The target is 2-amino-4-hydroxy-6-hydroxymethyldihydropteridine pyrophosphokinase from Acidobacteriota: MSAARPFGFALGANLDSPRDAIAAALERLARRFGPLEVAPLYRSEPVSPIPQPEYLNTVALGHGPQEPEELLAGALAVEAELGRRRDLPLGPRRIDLDLLFVGDLERDAPGLRLPHPRLRERRFVLAPLADLVPDLALPPDGRRVGDLLAALPGGPWVKRLRSEDPCC

The starting design is a 67-residue minibinder: MKFKFKIKGKDSEPEIEIERASPDYLLVIIKLKNGSTLVVLLEKDENGVFTNKLLFNGEEIEIIVKQ

Co-folded model of the target and the binder:
């Protein structure tokens, strides 16, 4: 029986009802993998040669005994349930789910690299991740999420959505 | 519906949003003070009480929903 580890997913959506897609993905991930801590939503500029709507992005953190392969398979299953086509590399997708890290584990296998190879380059991942775990150190070099975010060069804009609607 | 929350063993009243997906479980969204949310699935126990006990940021959180 494997020891429980923290793990993280990035979620992104920019079609029709992206809030609904993210909520649906979170429900399915939580059903499979248990409670999730979810960062505030961010808006981000699409990185594409084709004009596209802006993205909504967040990250979700869980904790459990699952092996990385199980976590990845679950994420892929959720993408498929919500309408992602794996055989169309540039095809439309309702939700994009990426497995970011599993504890301090490293993987370098076809279809499964941990930490996610582009995590360190993506402000739309690092910003919400830093909201939750700025001090998380990522293998192999042990750099912290907050430091990685601060060191990013200029690039596509990323803006945190405010949750300051009057409730009080 | 009545919620009971304990953080660090103490009763708490966080802001919550409830999504109910079936008669056998509840999906609960708990808004945290730091702007993040906690997404928790509650399943009925043998007594019909929706409950979960989890560890979050090193703190125990107990959630009980009575009908």
């Amino acid at each position: 029986m494997s020891a429980a580890r923290p793990f993280g997913f990035a979620l992104g959506a920019n079609l029709d009802s992206p809030r609904d897609a993210i909520a649906a993905a979170l429900e399915r991930l939580a059903r499979r993998f248990g409670p999730l801590e979810v960062a505030p939503l961010y808006r981000s500029e699409p990185v594409s040669p084709i004009p596209q709507p802006e993205y909504l992005n967040t990250v979700a953190l869980g904790h459990g005994p699952q092996e990385p392969e199980e976590l990845l398979a679950g994420a892929l299953a959720v993408e498929a349930e919500l309408g992602r086509r794996r055989d169309l590399p540039l095809g439309p997708r309702r939700i994009d789910l990426d497995l970011l890290f599993v504890g301090d584990l490293e993987r370098d296998a076809p279809g499964l690299r941990l930490p996610h190879p582009r995590l360190r380059e993506r402000r739309f991942v690092l910003a919400p991740l830093a909201d939750l775990v700025p001090d998380l150190a990522l293998p192999p070099d042990g750099r912290r999420v907050g430091d990685l975010l601060a060191a990013l060069p200029g690039g596509p804009w990323v803006k945190r959505l405010r949750s300051e609607d009057p409730c009080c | 519906m009545k919620f009971k929350f304990k953080i660090k063993g103490k009763d708490s009243e966080p802001e919550i949003e409830i999504e109910r997906a079936s008669p056998d479980y509840l999906l609960v969204i708990i808004k945290l003070k730091n702007g993040s949310t906690l997404v928790v699935l509650l399943e009925k126990d043998e007594n019909g009480v929706f409950t979960n006990k989890l560890l979050f940021n090193g703190e125990e959180i107990e959630i009980i929903v009575k009908q």

The site comprises a target helix bearing E27 and R31, the loop residue P35, and a strand running from L36 to V38. The binder lays its fourth strand alongside that strand, while its neighboring strands supply further side chains. Nothing here is measured: the structures are computed, and each effect on binding is a judgment drawn from the predicted interface. Every mutant is built on and compared with the incumbent, the best design so far.

If T37S and F56A are engineered into the binder, the target is predicted to find it an unchanged partner. Binder residue 37 hydrogen-bonds to target V38 through the backbone, which serine does as well as threonine. Alanine at 56 gives up the ring that lay against target E37, apparently at little cost in this pairing. Neither swap is kept.

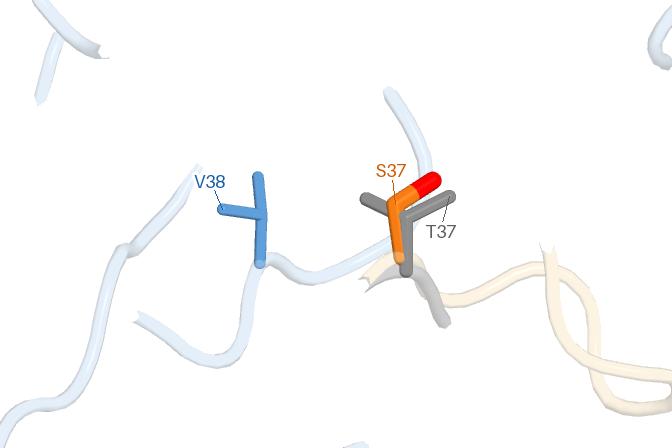
T37S beside target V38, with the old side chain gray, the new one orange and target residues blue. Dashes in these pictures mark polar contacts in a single prediction; the text goes by what most predictions agree on, which may be fewer bonds.

With L27Y, predicted binding holds steady. The binder's leucine on strand 3 rests against target E27; tyrosine preserves that contact and adds a hydrogen bond to the glutamate's backbone. The extra bond brings no evident gain, so leucine stays.

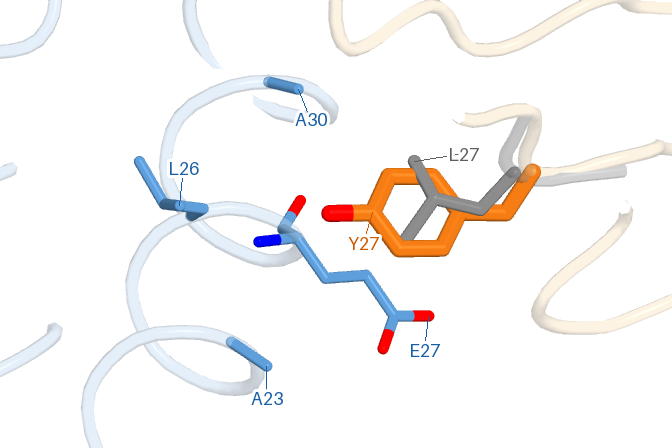
L27Y with target A23, L26, E27 and A30.

Modelled binding after L32V and V40D is worse than the incumbent's. Binder L32 only grazes target E37, whereas V40, on the pairing strand, sits against target P35. The mutant cannot be placed with confidence. A carboxylate beside the nonpolar proline ring is a plausible cause, though neither swap is tested alone.

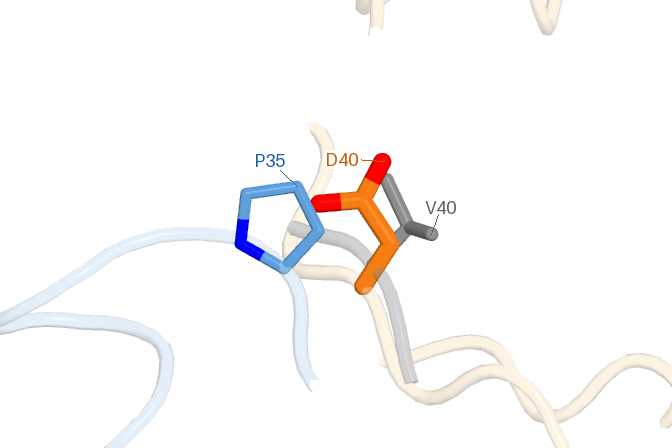
V40D beside target P35.

The computed verdict on L38A with L41N is unchanged binding. On binder strand 4, alanine loses leucine's contact with target E37 and merely brushes L36, while asparagine at 41 lies against target G34 instead of R31. The rearranged contacts offer no advantage, and the incumbent stands.

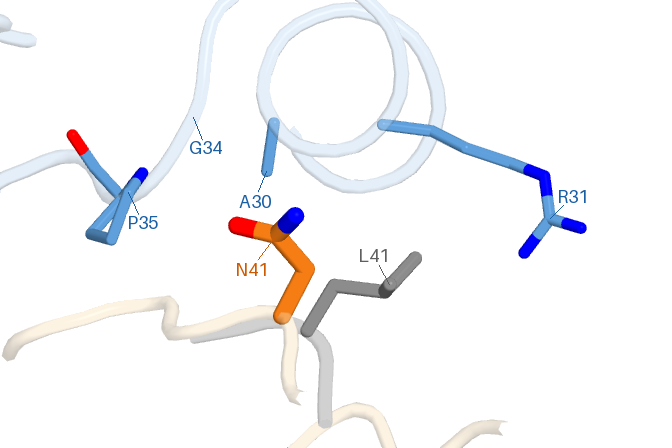
L41N with target A30, R31, G34 and P35.

Given T37A and L41K, the binder is expected to be a looser partner, and no reliable pose emerges. Alanine could still supply the backbone bond to target V38, but it favors strands less than threonine does. Lysine brings a positive charge to where leucine touched target R31. Either change could be responsible.

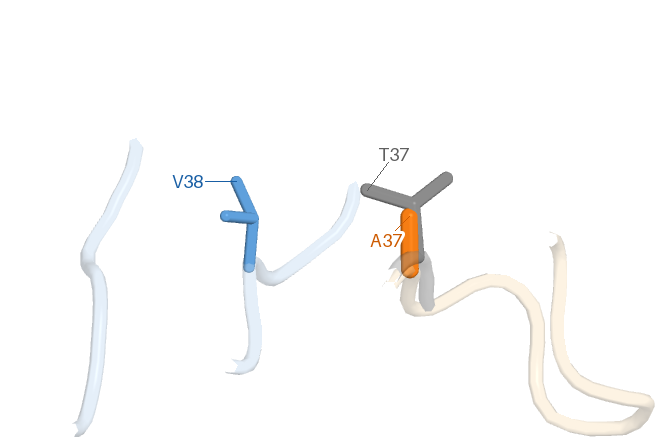
T37A beside target V38.

Under N57L, computed binding stays level with the incumbent's. This binder loop residue just reaches target E37 as asparagine, and skims E37 and H63 as leucine. A hydrophobic side chain seems to find little to grip here, and the swap is dropped.

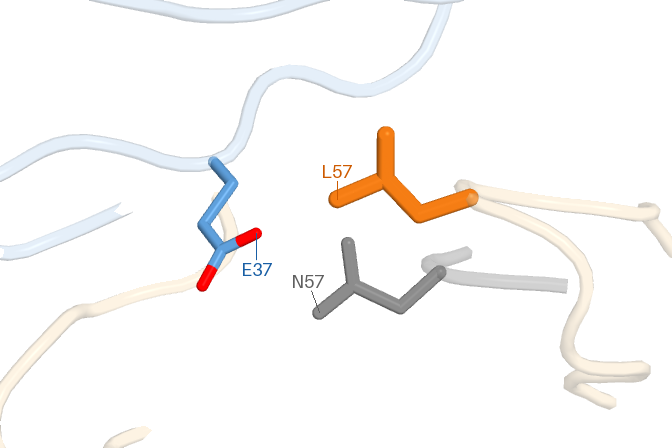
N57L near target E37, with the old binder laid onto the new pose.

Binding after S36Y is predicted to fall below the incumbent's. The binder's serine on strand 4 hydrogen-bonds to target E37, and the tyrosine mutant has no dependable placement. Tyrosine also has a hydroxyl, but carries it at the far end of a bulky ring, probably forfeiting the bond and crowding the paired strands.

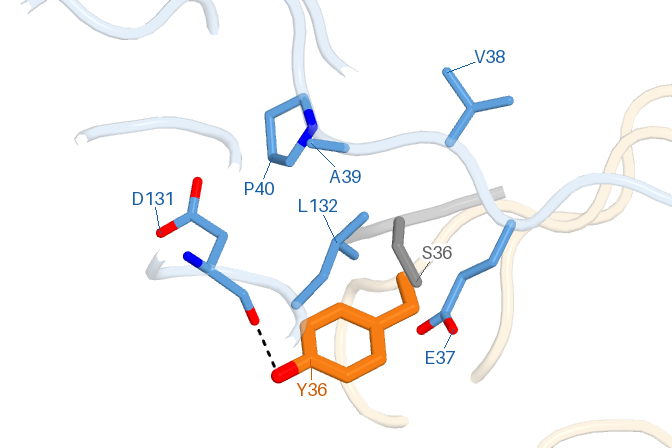
S36Y with target E37, V38, A39, P40, D131 and L132.

For L38A alone, the predicted verdict is reduced binding. Trimming the binder's leucine removes its cover over target E37, and the pose becomes uncertain. Yet the same swap was tolerated alongside L41N. The asparagine's contact with target G34 may have compensated, so the value of L38 appears to depend on its surroundings.

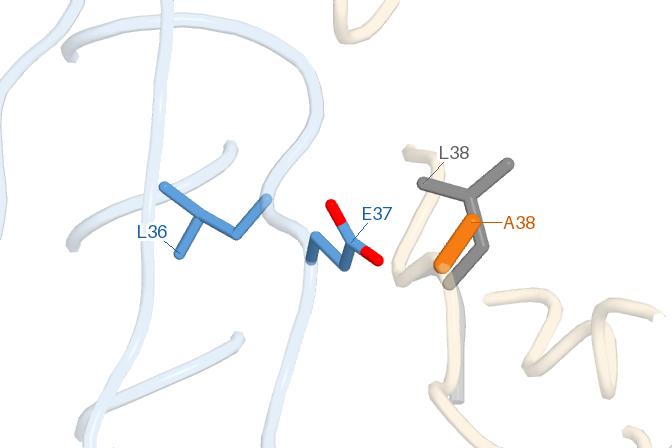
L38A with target L36 and E37.

If L41K and F56Y are introduced, the target is expected to hold the binder more loosely. The original side chains touch target R31 and E37, respectively; the mutant yields no trustworthy arrangement. Both mutants carrying K41 fare worse, consistent with repulsion from R31, but each carries a second swap that could be to blame.

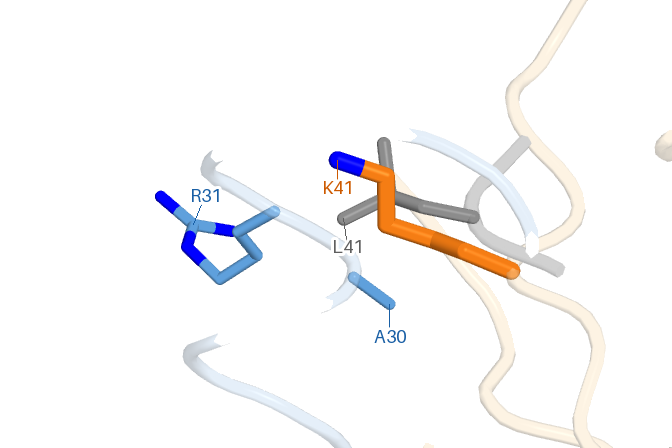
L41K with target A30 and R31.

With A21S, predicted binding is about the same. The alanine, on binder strand 2, makes only glancing contact with target R31, so a small substitution might well matter little. The mutant's pose is uncertain, however, which makes this weak evidence of tolerance. Alanine is retained.

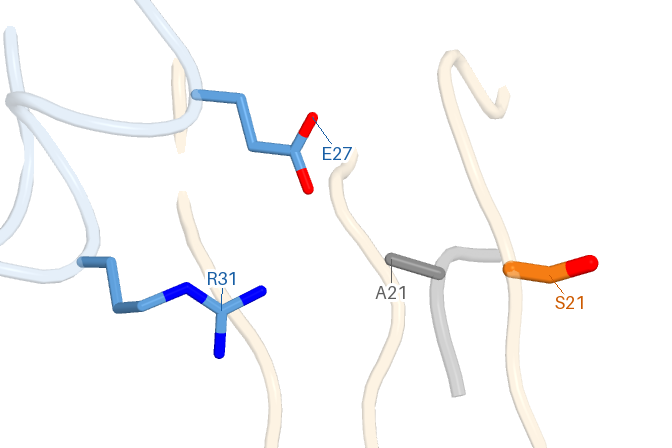
A21S with target E27 and R31.

Modelled binding after L54F is far better than the incumbent's. This residue on binder strand 5 lies against target P35 both before and after. The gain probably comes from a better fit: a flat aromatic face can stack on a proline ring more extensively than a branched leucine can. The mutant becomes the incumbent.

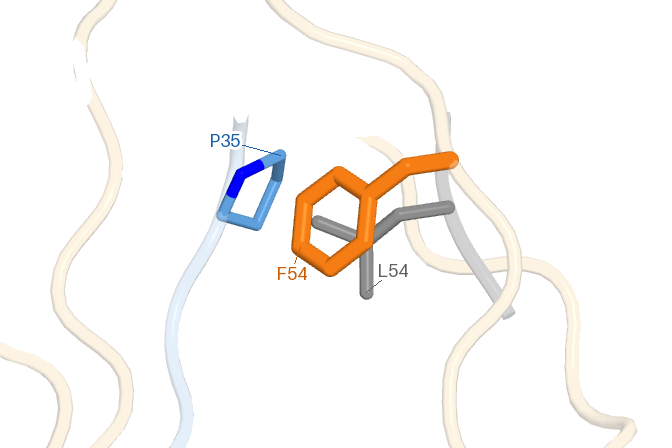
L54F beside target P35.

The computed verdict on I30V with N34S is improved binding. Binder residue 30, on strand 3, has no persistent target contact in either form. In the loop, serine at 34 keeps a light touch on target E37 and loses asparagine's faint contact with R160. Binder S36 now also nestles against E37, suggesting a subtle settling of the interface. Neither swap can be credited separately, and both are carried forward.

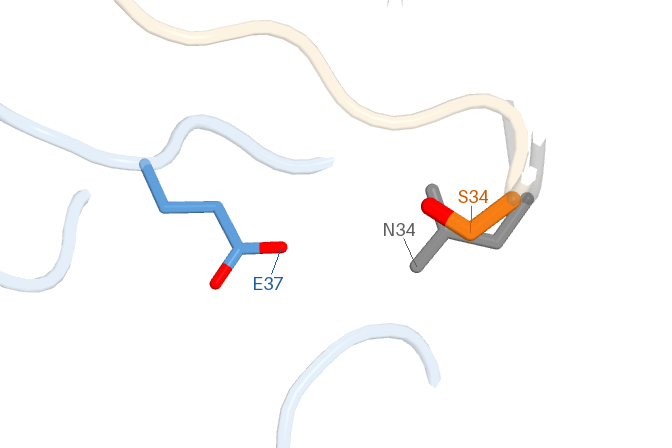
N34S near target E37.

Engineering in E19L is predicted to make the binder a looser partner. The glutamate on binder strand 2 lay near the like-charged target E27 in the starting design, but in the incumbent it only brushes target A23. Leucine makes no lasting contact. These contacts do not explain the loss, and E19 stays.

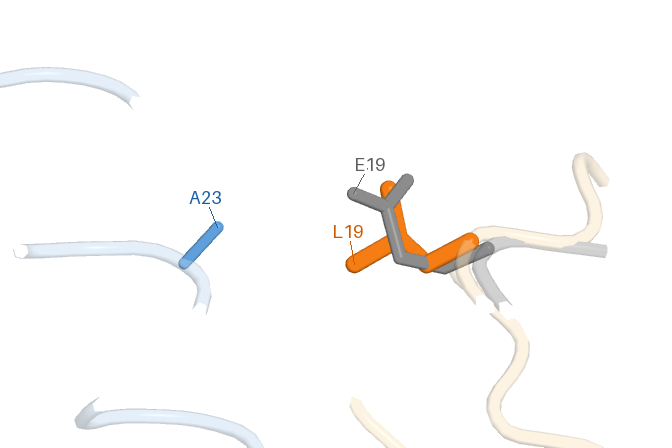
E19L near target A23.

With R20I, modelled binding deteriorates. In the incumbent, this arginine on binder strand 2 both leans on target E27 and forms a salt bridge with it. Isoleucine keeps the touch but cannot pair with the charge, and binder Y25 also loses its hydrogen bond to E27. A new contact between binder V39 and target L26 does not make up the difference. The salt bridge is probably the main loss.

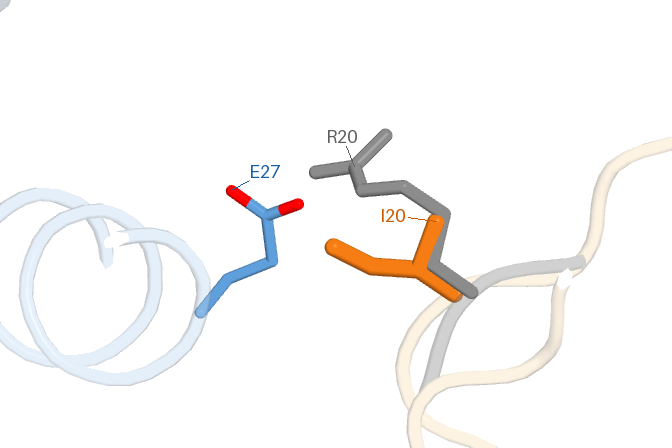
R20I beside target E27.

Binding after the reversion F54L is predicted to be far worse than the incumbent's. Without the binder's aromatic ring against target P35, the complex has no convincing pose, even with V30 and S34 present. This mirrors the forward swap and strengthens the case for phenylalanine, which is retained.

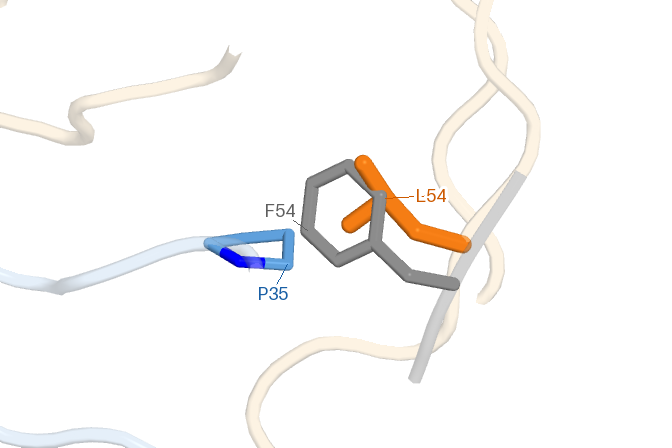
F54L beside target P35.

The predicted verdict on N57R is improved binding. Where the binder's loop asparagine scarcely reached target E37, arginine forms a salt bridge with it and hydrogen-bonds to the backbone of target L132. Leucine made no difference here on an earlier incumbent, so the benefit likely comes from arginine's reach, charge and hydrogen-bond donors. This mutant takes over as the incumbent.

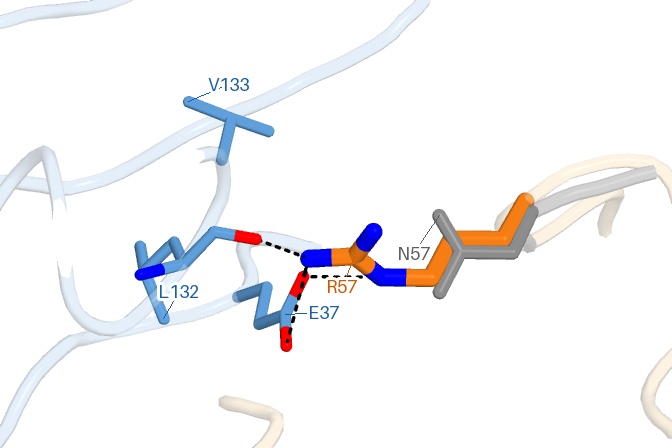
N57R with target E37, L132 and V133.

If Y25F is introduced, the target is expected to find the binder an unchanged partner. Removing the hydroxyl from this strand 3 residue ends its hydrogen bond to target E27, while the ring still rests on target R31. The bond appears dispensable, perhaps because binder R20 already engages that glutamate. Tyrosine remains.

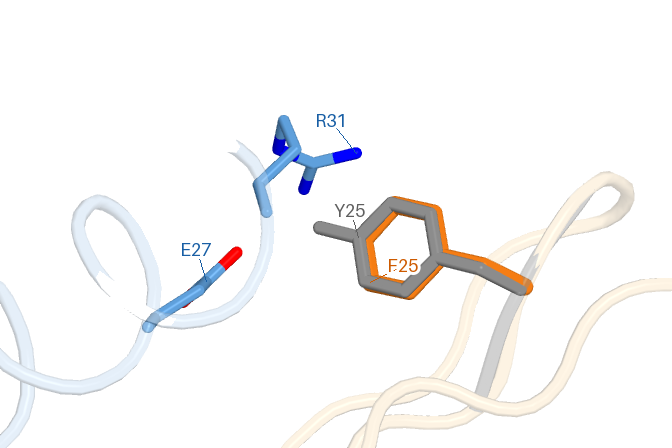
Y25F with target E27 and R31.

With K53R, computed binding holds steady. Neither side chain makes sustained contact with the target from this position on binder strand 5, and the positive charge is conserved. The swap is not adopted.

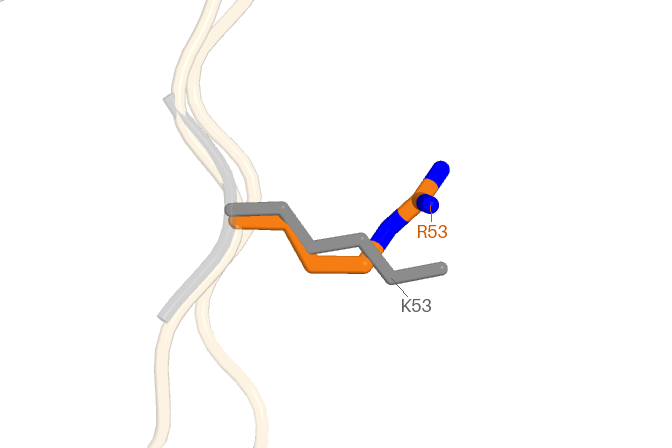
K53R, with no target residue close enough to be drawn.

The best design overall carries I30V, N34S, L54F and N57R. It is predicted to bind far better than the starting design, with a confidently modelled interface: MKFKFKIKGKDSEPEIEIERASPDYLLVIVKLKSGSTLVVLLEKDENGVFTNKFLFRGEEIEIIVKQ

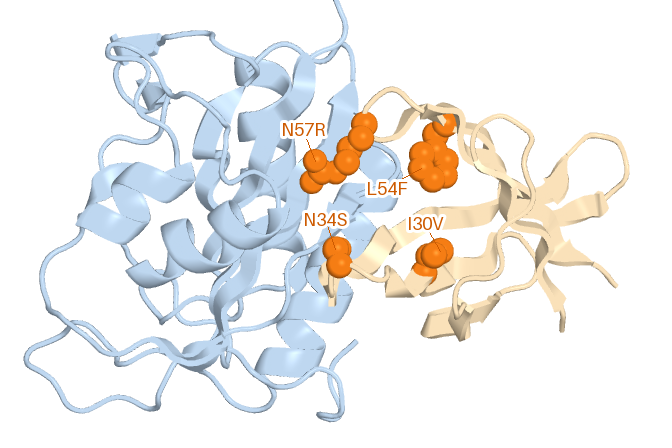
The final complex, with the target pale blue, the binder pale orange and the side chains that differ from the start as orange spheres.

Against this target, the predictions favor a binder strand paired with the target's own, with binder T37 and V39 making backbone bonds to target V38 and L36. The clearest side-chain preference is phenylalanine at binder position 54, against target P35, which binder V40 also covers. Around the target's glutamates they favor arginine: binder R20 for E27, and binder R57 for E37 and the backbone of L132. Target E37 is also well served by a small hydrogen-bonding residue at binder position 36 and, unless compensated, a leucine at 38. Binder Y25 and L41 rest against target R31, although the hydroxyl at 25 appears optional and asparagine at 41 is tolerated together with L38A.

The predictions disfavor shrinking binder F54 to leucine, placing a bulky ring at 36, or replacing R20 or E19 with an aliphatic side chain, the last for reasons that remain unclear. More tentatively, since these swaps appear only in pairs, they argue against an aspartate at binder position 40 beside target P35 and a lysine at 41 beside target R31.